# Nanobody variants against the bacterial protein NusG

A tryptophan on the first strand was the most distinctive residue of this site on NusG, a bacterial transcription antitermination protein. All structures and outcomes below came from computational prediction, none from an assay.

Target sequence: MEKSWYVVHTYSGYENKVKTNLEKRVETMGMTDKIFRILVPMEEETEVKNGQKKTAMKKVFPGYVLAEMVMTDDSWYVVRNTPGVTGFVGSTAPIKTDSAAS

Starting nanobody: QVQLQESGGGLVQAGGSLRLSCTASGRTSSIIMMGWFRQAPGKDREFVAAITLRDGSTDNAGSVKGRFTISRDNAKNTVYLQMNSLKPEDTAVYYCAALSPSHRSGPPLRIYWGQGTQVTVSS

Residues are numbered sequentially along each chain, without an antibody numbering scheme. At the start, binder Ile32 and Pro101 lay against that tryptophan, Trp5. Binder Met33, Leu99 and Leu109 covered a largely hydrophobic surface of target Val7, Leu39, Pro41, Phe61, Tyr64 and Leu66. CDR2 reached the target's Ser91 loop, while the framework met target Glu43, Val60 and Phe61.

## 1. I32M+A50I+P101I+P108A

Once I32M+A50I+P101I+P108A was made, the predicted interaction stayed about as strong as before. Binder Met32 and Ile101 kept target Trp5 and reached Leu66, and binder Ile50 settled against target Phe61 and Tyr64. Shrinking binder Pro108 gave up target Leu39. Gains and losses may have cancelled, and the starting sequence remained the working design.

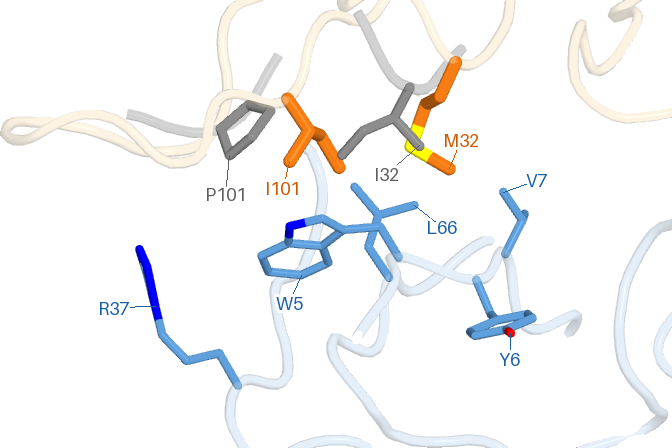
I32M and P101I, with old side chains in gray, new ones in orange, and target residues including Trp5, Val7 and Leu66 in blue. In every panel, a dashed line is a polar contact in that particular model; the text counts only contacts that most of the models share.

## 2. M33Q+R54D+D59K

With M33Q+R54D+D59K, predicted affinity slipped. Binder Met33 in CDR1 had rested on target Val7, Phe61 and Tyr64. In CDR2, Arg54 had hydrogen-bonded to the target's Ser91 backbone, and Asp59 to target Tyr64. The variant could not be placed reliably, so its contacts were unknown. Either charge reversal, or a polar amide on a hydrophobic patch, could have hurt.

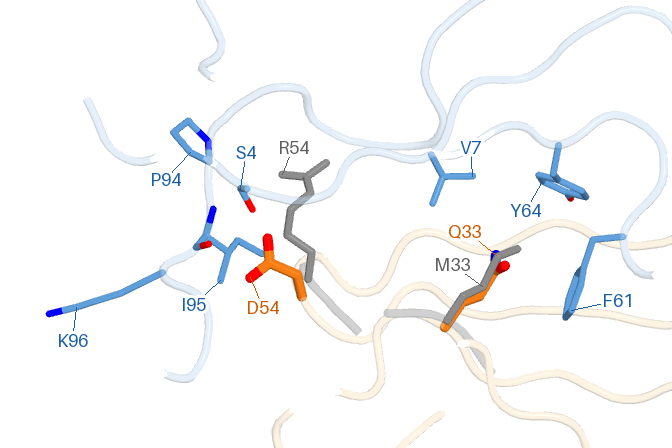
R54D and M33Q laid onto the earlier design's pose, near target Val7, Phe61, Tyr64 and Ile95.

## 3. S30N+A50N

When S30N+A50N was introduced, modelled binding stayed about the same. Position 30 in CDR1 remained off the interface. Binder Ala50 had only grazed target Phe61, whereas Asn50 pressed against Phe61 and Tyr64 and hydrogen-bonded to the latter. The cost of taking an amide out of water may have offset that bond. Neither change was kept.

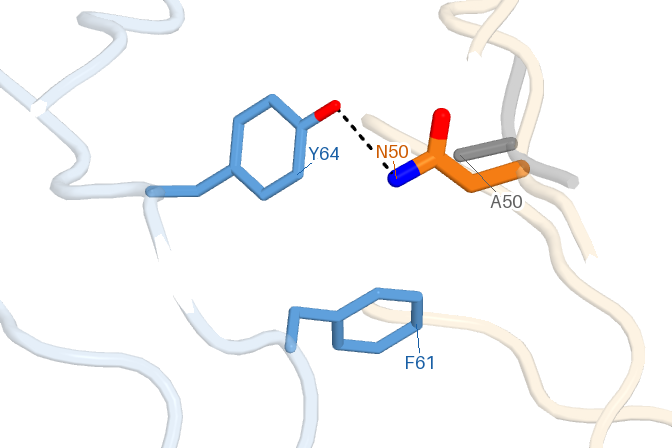
A50N beside target Phe61 and Tyr64.

## 4. S29Y+D55W+D59Y

For the S29Y+D55W+D59Y variant, computed binding strength shrank sharply. Binder Ser29 had had no regular partner, but Asp55 and Asp59 had hydrogen-bonded to the target's Ser91 backbone and Tyr64, respectively. No dependable model of the complex emerged. Large rings in place of short carboxylates may have crowded CDR2.

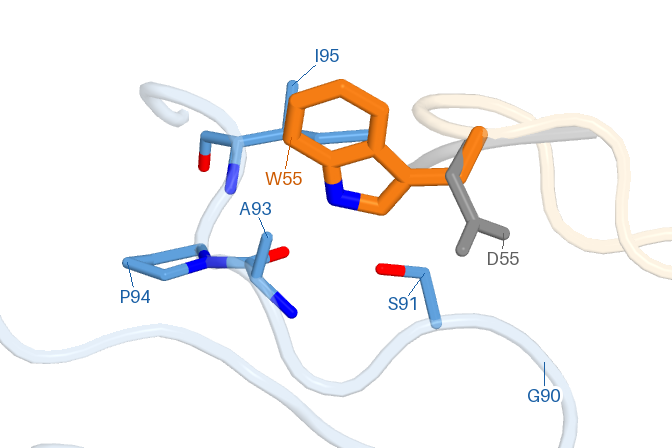
D55W overlaid on the earlier design's pose, with target Gly90, Ser91 and Ile95.

## 5. T52V+S57H

Carrying T52V+S57H, the binder formed a stronger predicted interaction than the working design. Position 52 in CDR2 traded a hydroxyl for a methyl and moved its contact from target Val7 to Val89. Binder His57 also leaned on Val89, which serine had only brushed. Better cover of this hydrophobic strand residue plausibly helped, though neither change was tested alone. Both entered the working design.

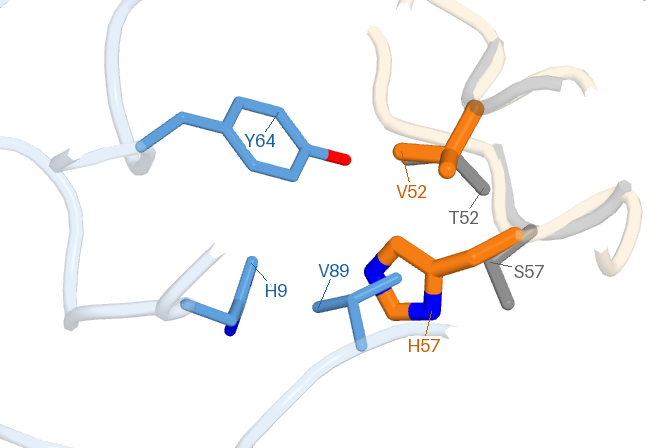
T52V and S57H near target His9, Tyr64 and Val89, with the old binder laid onto the new pose.

## 6. D55G+T58A+D59S+A97M

The computed effect of D55G+T58A+D59S+A97M was unfavorable for binding. Binder Gly55 lost the aspartate's hydrogen bond to the target's Gly90 backbone. Binder Ala58 skimmed target Tyr64, and Ser59 hydrogen-bonded to it. Binder Met97 reached target Val60 and Phe61, while framework Trp113 lost Val60, perhaps displaced by the longer side chain. The new contacts apparently did not repay the losses.

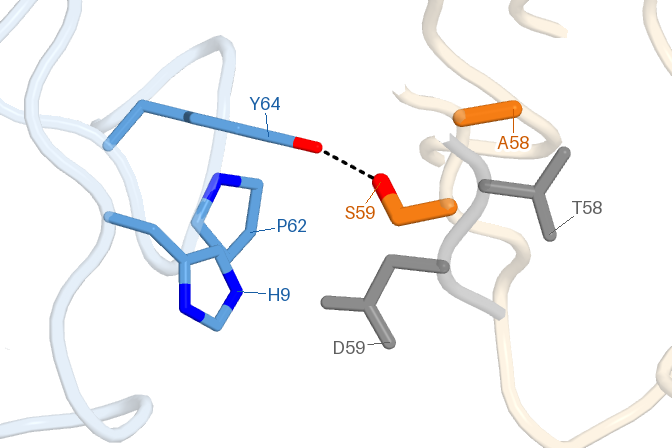
D59S and T58A with target His9, Pro62 and Tyr64.

## 7. R54S+P101V+H103W

Once R54S+P101V+H103W was made, the modelled interaction was strengthened. In the working design, CDR3 residues Pro101 and His103 had made no lasting contact. Binder Val101 now met target Trp5, and binder Trp103 spread over target Lys3, Ser4, Trp5, Glu68 and Ile95, hydrogen-bonding to the Ile95 backbone.

In CDR2, Ser54 bonded to the backbone of target Ser91, which arginine had by then scarcely reached. Binder Ile32 also gained target Val7 and Thr92. Closer enclosure of Trp5 and the new CDR2 bond could both have contributed. All three changes were carried forward.

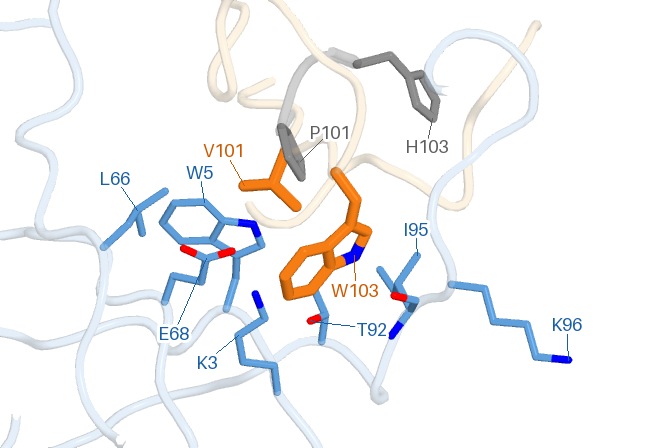
H103W and P101V near target Lys3, Trp5, Glu68 and Ile95, with the old binder laid onto the new pose.

## 8. M33Y+D59E+L99R

With M33Y+D59E+L99R, expected affinity fell steeply, and the binder found no convincing placement. Binder Leu99 had sat among target Pro41, Phe61 and Leu66, while binder Met33 and Asp59 had both touched target Tyr64. Burying arginine's charge among nonpolar residues was a likely penalty, but the bulkier tyrosine and longer glutamate could not be excluded.

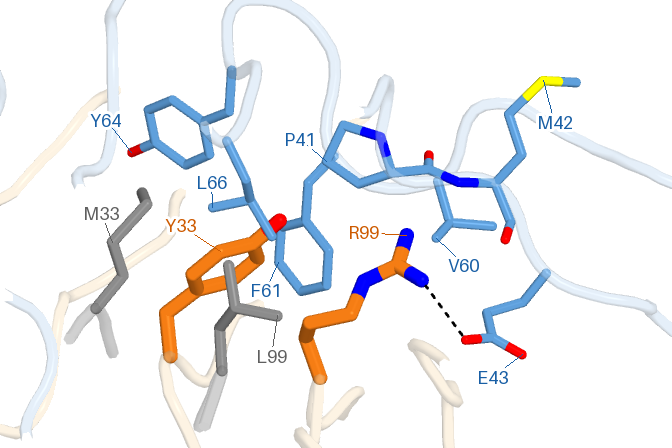
L99R and M33Y among target Pro41, Phe61, Tyr64 and Leu66.

## 9. R27V+A50T+S105Y

When R27V+A50T+S105Y was introduced, predicted binding weakened greatly. Binder positions 27 and 105 had no stable contacts before or after, and Thr50 met target Phe61 as alanine now did. The binder shifted, however, and its Ile32 left target Trp5, Val7 and Thr92 for Leu66. Contacts at the changed positions did not explain the loss.

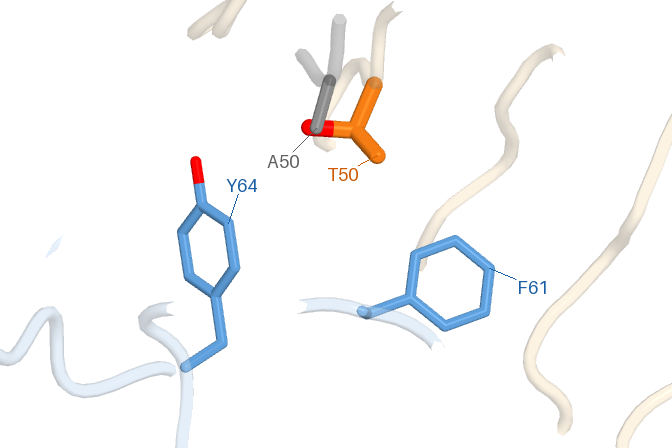
A50T next to target Phe61 and Tyr64.

## 10. M33I+H57T+L109I

For the M33I+H57T+L109I variant, modelled binding strength shrank. Binder Ile33 and Ile109 kept their predecessors' partners. Binder His57 had lain against target His9, Tyr64 and Val89, with a hydrogen bond to Tyr64, whereas threonine only grazed that tyrosine. Losing the imidazole seemed the likeliest cause, although binder Ile32 also slid away from target Trp5, Val7 and Thr92.

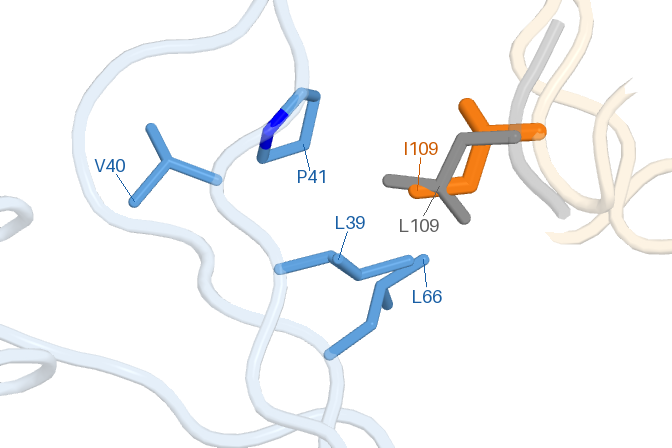
L109I with target Leu39, Pro41 and Leu66.

## 11. A50F+T58L+D59M+W103K

Carrying A50F+T58L+D59M+W103K, the binder formed a far weaker predicted interaction than the working design. Binder Lys103 held none of the tryptophan's contacts around target Trp5, suggesting that a flexible, charged chain substituted poorly for a flat ring. Binder Phe50 kept target Phe61, but Leu58 and Met59 drew back from target Tyr64, and the whole pose moved.

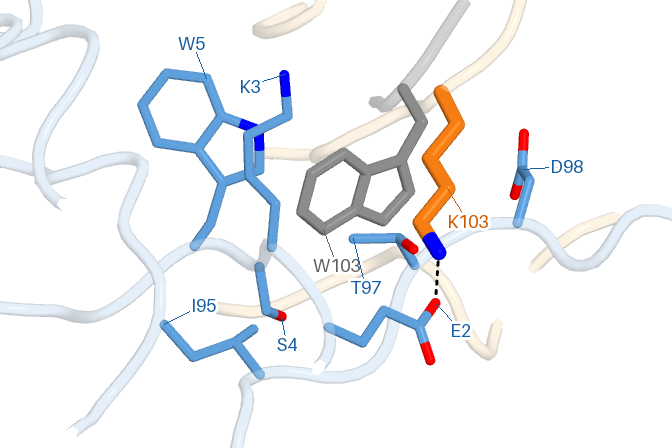
W103K near target Lys3, Ser4, Trp5 and Ile95.

## 12. S102T+W103H

The computed effect of S102T+W103H was neutral for binding. Binder Thr102 made a backbone hydrogen bond to target Trp5, which serine had hardly touched. Binder His103 lost target Ile95 but kept Lys3, Ser4, Trp5 and Glu68, adding a hydrogen bond to Glu68. New polar contacts may have compensated for the smaller ring. Histidine had been idle here before variant 7, so its role appeared to depend on its surroundings. The working design was unchanged.

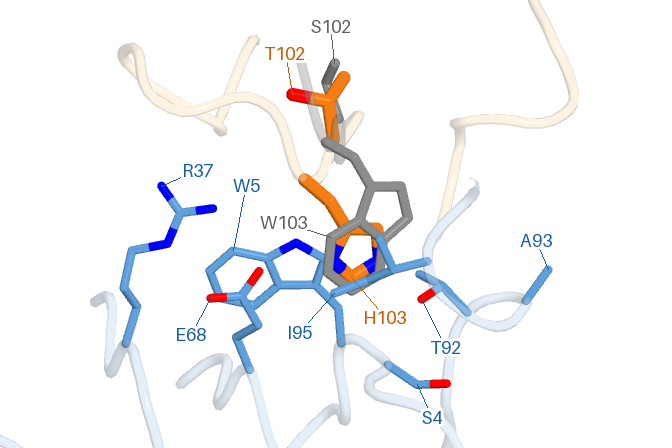
W103H and S102T with target Ser4, Trp5, Glu68 and Ile95.

## 13. V52D+L109Y

Once V52D+L109Y was made, the predicted interaction was severely undermined. Binder Asp52 kept target Val89 but lost Val7, and nearby binder Ser54 lost its bond to target Ser91. Binder Tyr109 added target Pro41 and hydrogen bonds to the Val40 and Met42 backbones. A carboxylate in a nonpolar setting probably outweighed those gains, though the tyrosine's bulk might also have cost something.

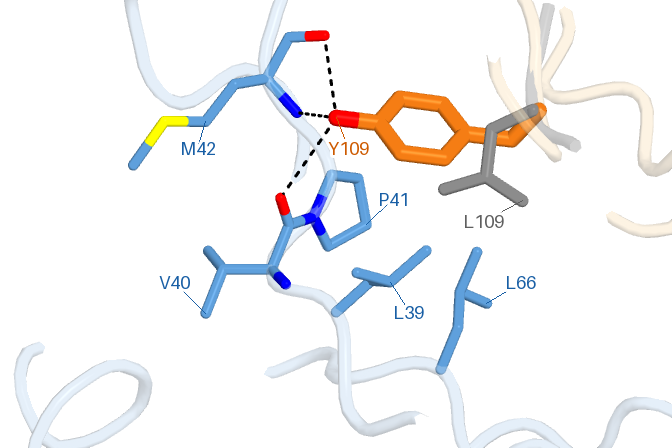
L109Y beside target Leu39, Val40, Pro41 and Met42.

## 14. M33I+S102T+W103H+L109M

With M33I+S102T+W103H+L109M, predicted affinity climbed. Binder Ile33 added target Val7 to Phe61 and Tyr64, and binder Met109 kept target Leu39 while exchanging Leu66 for Pro41. Binder Thr102 and His103 again bonded to target Trp5 and Glu68, and His103 added a backbone hydrogen bond to target Arg37.

Because S102T+W103H alone had been neutral, the gain seemed to require Ile33, Met109 or both, perhaps through a closer hydrophobic fit. M33I had also appeared in the weaker variant 10, so it did not guarantee a gain. All four changes joined the working design.

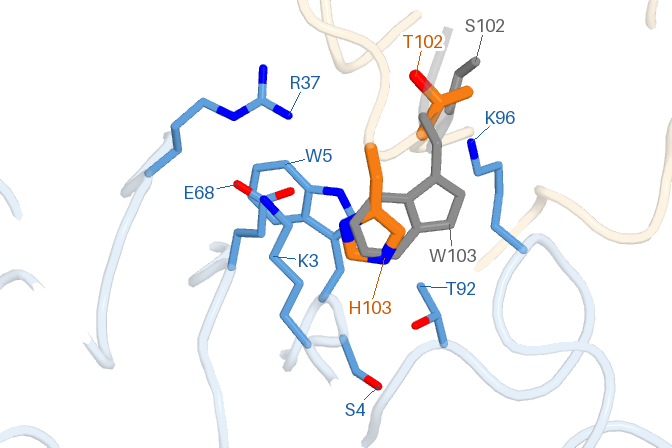
W103H and S102T among target Lys3, Trp5, Arg37 and Glu68.

## 15. D55G+H57S+T102L

When D55G+H57S+T102L was introduced, modelled binding weakened. Binder Ser57 retained target Val89 but lost His9 and Tyr64, echoing the earlier threonine. Binder Gly55 gave up Val89, and Leu102 lost the backbone bond to target Trp5. Each change removed something, so no single cause stood out.

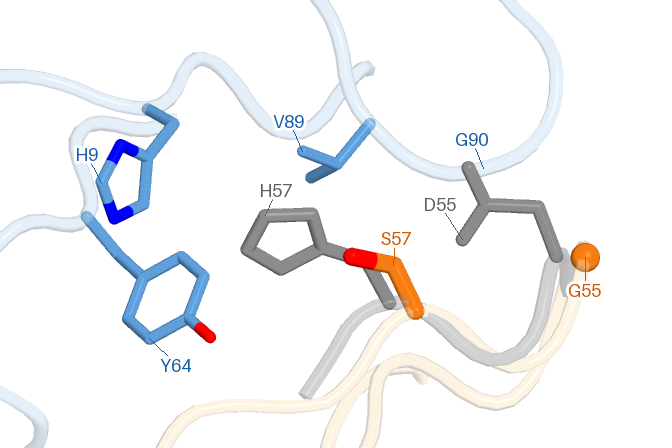
H57S and D55G with target His9, Tyr64, Val89 and Gly90.

## 16. I33L+L99F+H103Q+I111T

For the I33L+L99F+H103Q+I111T variant, expected binding strength dropped a long way. Binder Gln103 left the target's Trp5 and Glu68 patch for a hydrogen bond to target Thr97, and binder Leu33 lost target Val7. Binder Phe99 and Thr111 kept the existing partners, but the pose shifted. The result again fitted a preference for a ring at 103, without isolating it.

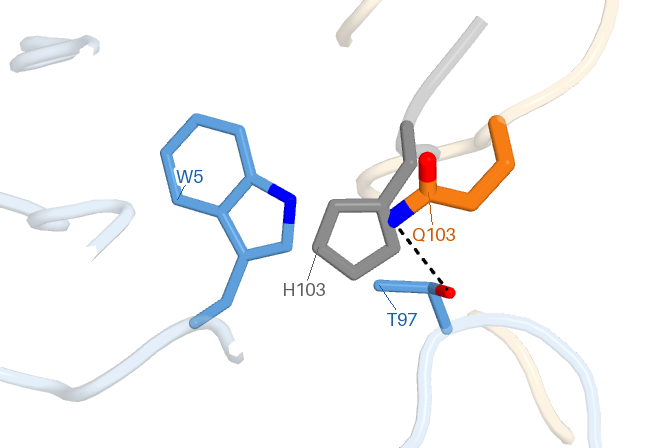
H103Q near target Trp5 and Thr97, with the old binder laid onto the new pose.

## 17. S30H+D55N+A97L+T102S

Carrying S30H+D55N+A97L+T102S, the binder formed a much weaker computed interaction than the working design. Binder His30 hydrogen-bonded to target Asp98, and Asn55 to the target's Val89 backbone. Binder Leu97 pressed on target Phe61, and Ser102 added a backbone bond to target Arg37. These local gains left the result unexplained, although binder Ile32 did lose target Val7, Ser91 and Thr92.

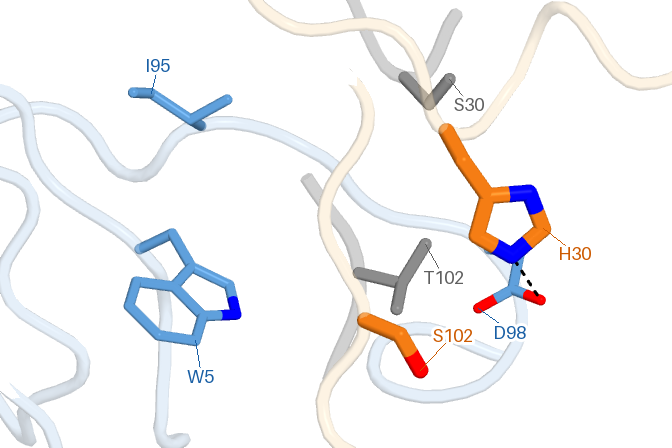
T102S and S30H with target Trp5, Ile95 and Asp98.

## The final design and what the target favored

Variant 14 was the best overall, with predicted binding far above that of the start. It carried M33I+T52V+R54S+S57H+P101V+S102T+L109M, position 103 having returned to histidine.

Final sequence: QVQLQESGGGLVQAGGSLRLSCTASGRTSSIIIMGWFRQAPGKDREFVAAIVLSDGHTDNAGSVKGRFTISRDNAKNTVYLQMNSLKPEDTAVYYCAALSVTHRSGPPMRIYWGQGTQVTVSS

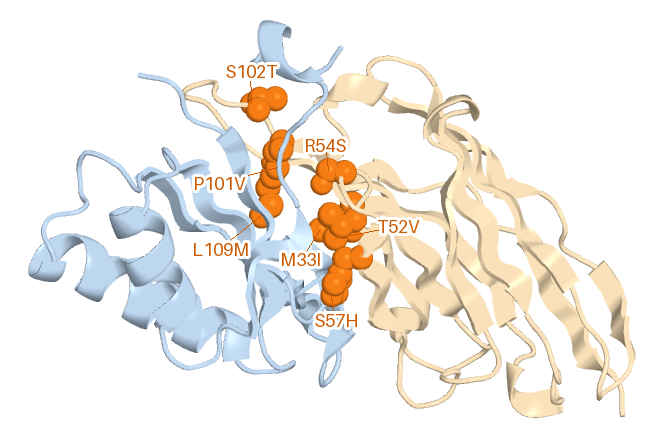
The whole final complex, with the target in pale blue, the binder in pale orange and side chains that differ from the start as orange spheres.

The predictions favored a nonpolar center of moderately sized side chains. Binder Ile33 and Val52 covered target Val7, Phe61, Tyr64 and Val89, while binder Leu99 and Met109 covered target Leu39, Pro41 and Leu66. Binder Phe37, Ile111 and Trp113 surrounded target Val60, and framework Arg45 formed a salt bridge with target Glu43.

At the edges, they favored rings able to both pack and hydrogen-bond: histidine at binder 57 against target Tyr64, and histidine or tryptophan at binder 103 against target Trp5, supported by binder Val101 and Thr102. Binder Ser54 and Ile32 held the target's Ser91 loop, and Ile32's departure from target Thr92 repeatedly accompanied weaker predicted binding.

They disfavored variants that put a charge at binder 52 or 99, removed the ring at 57 or 103, or replaced Asp55 or Asp59, though these changes always came with others. Extra hydrogen bonds were a poor guide to predicted affinity when the existing packing was disturbed.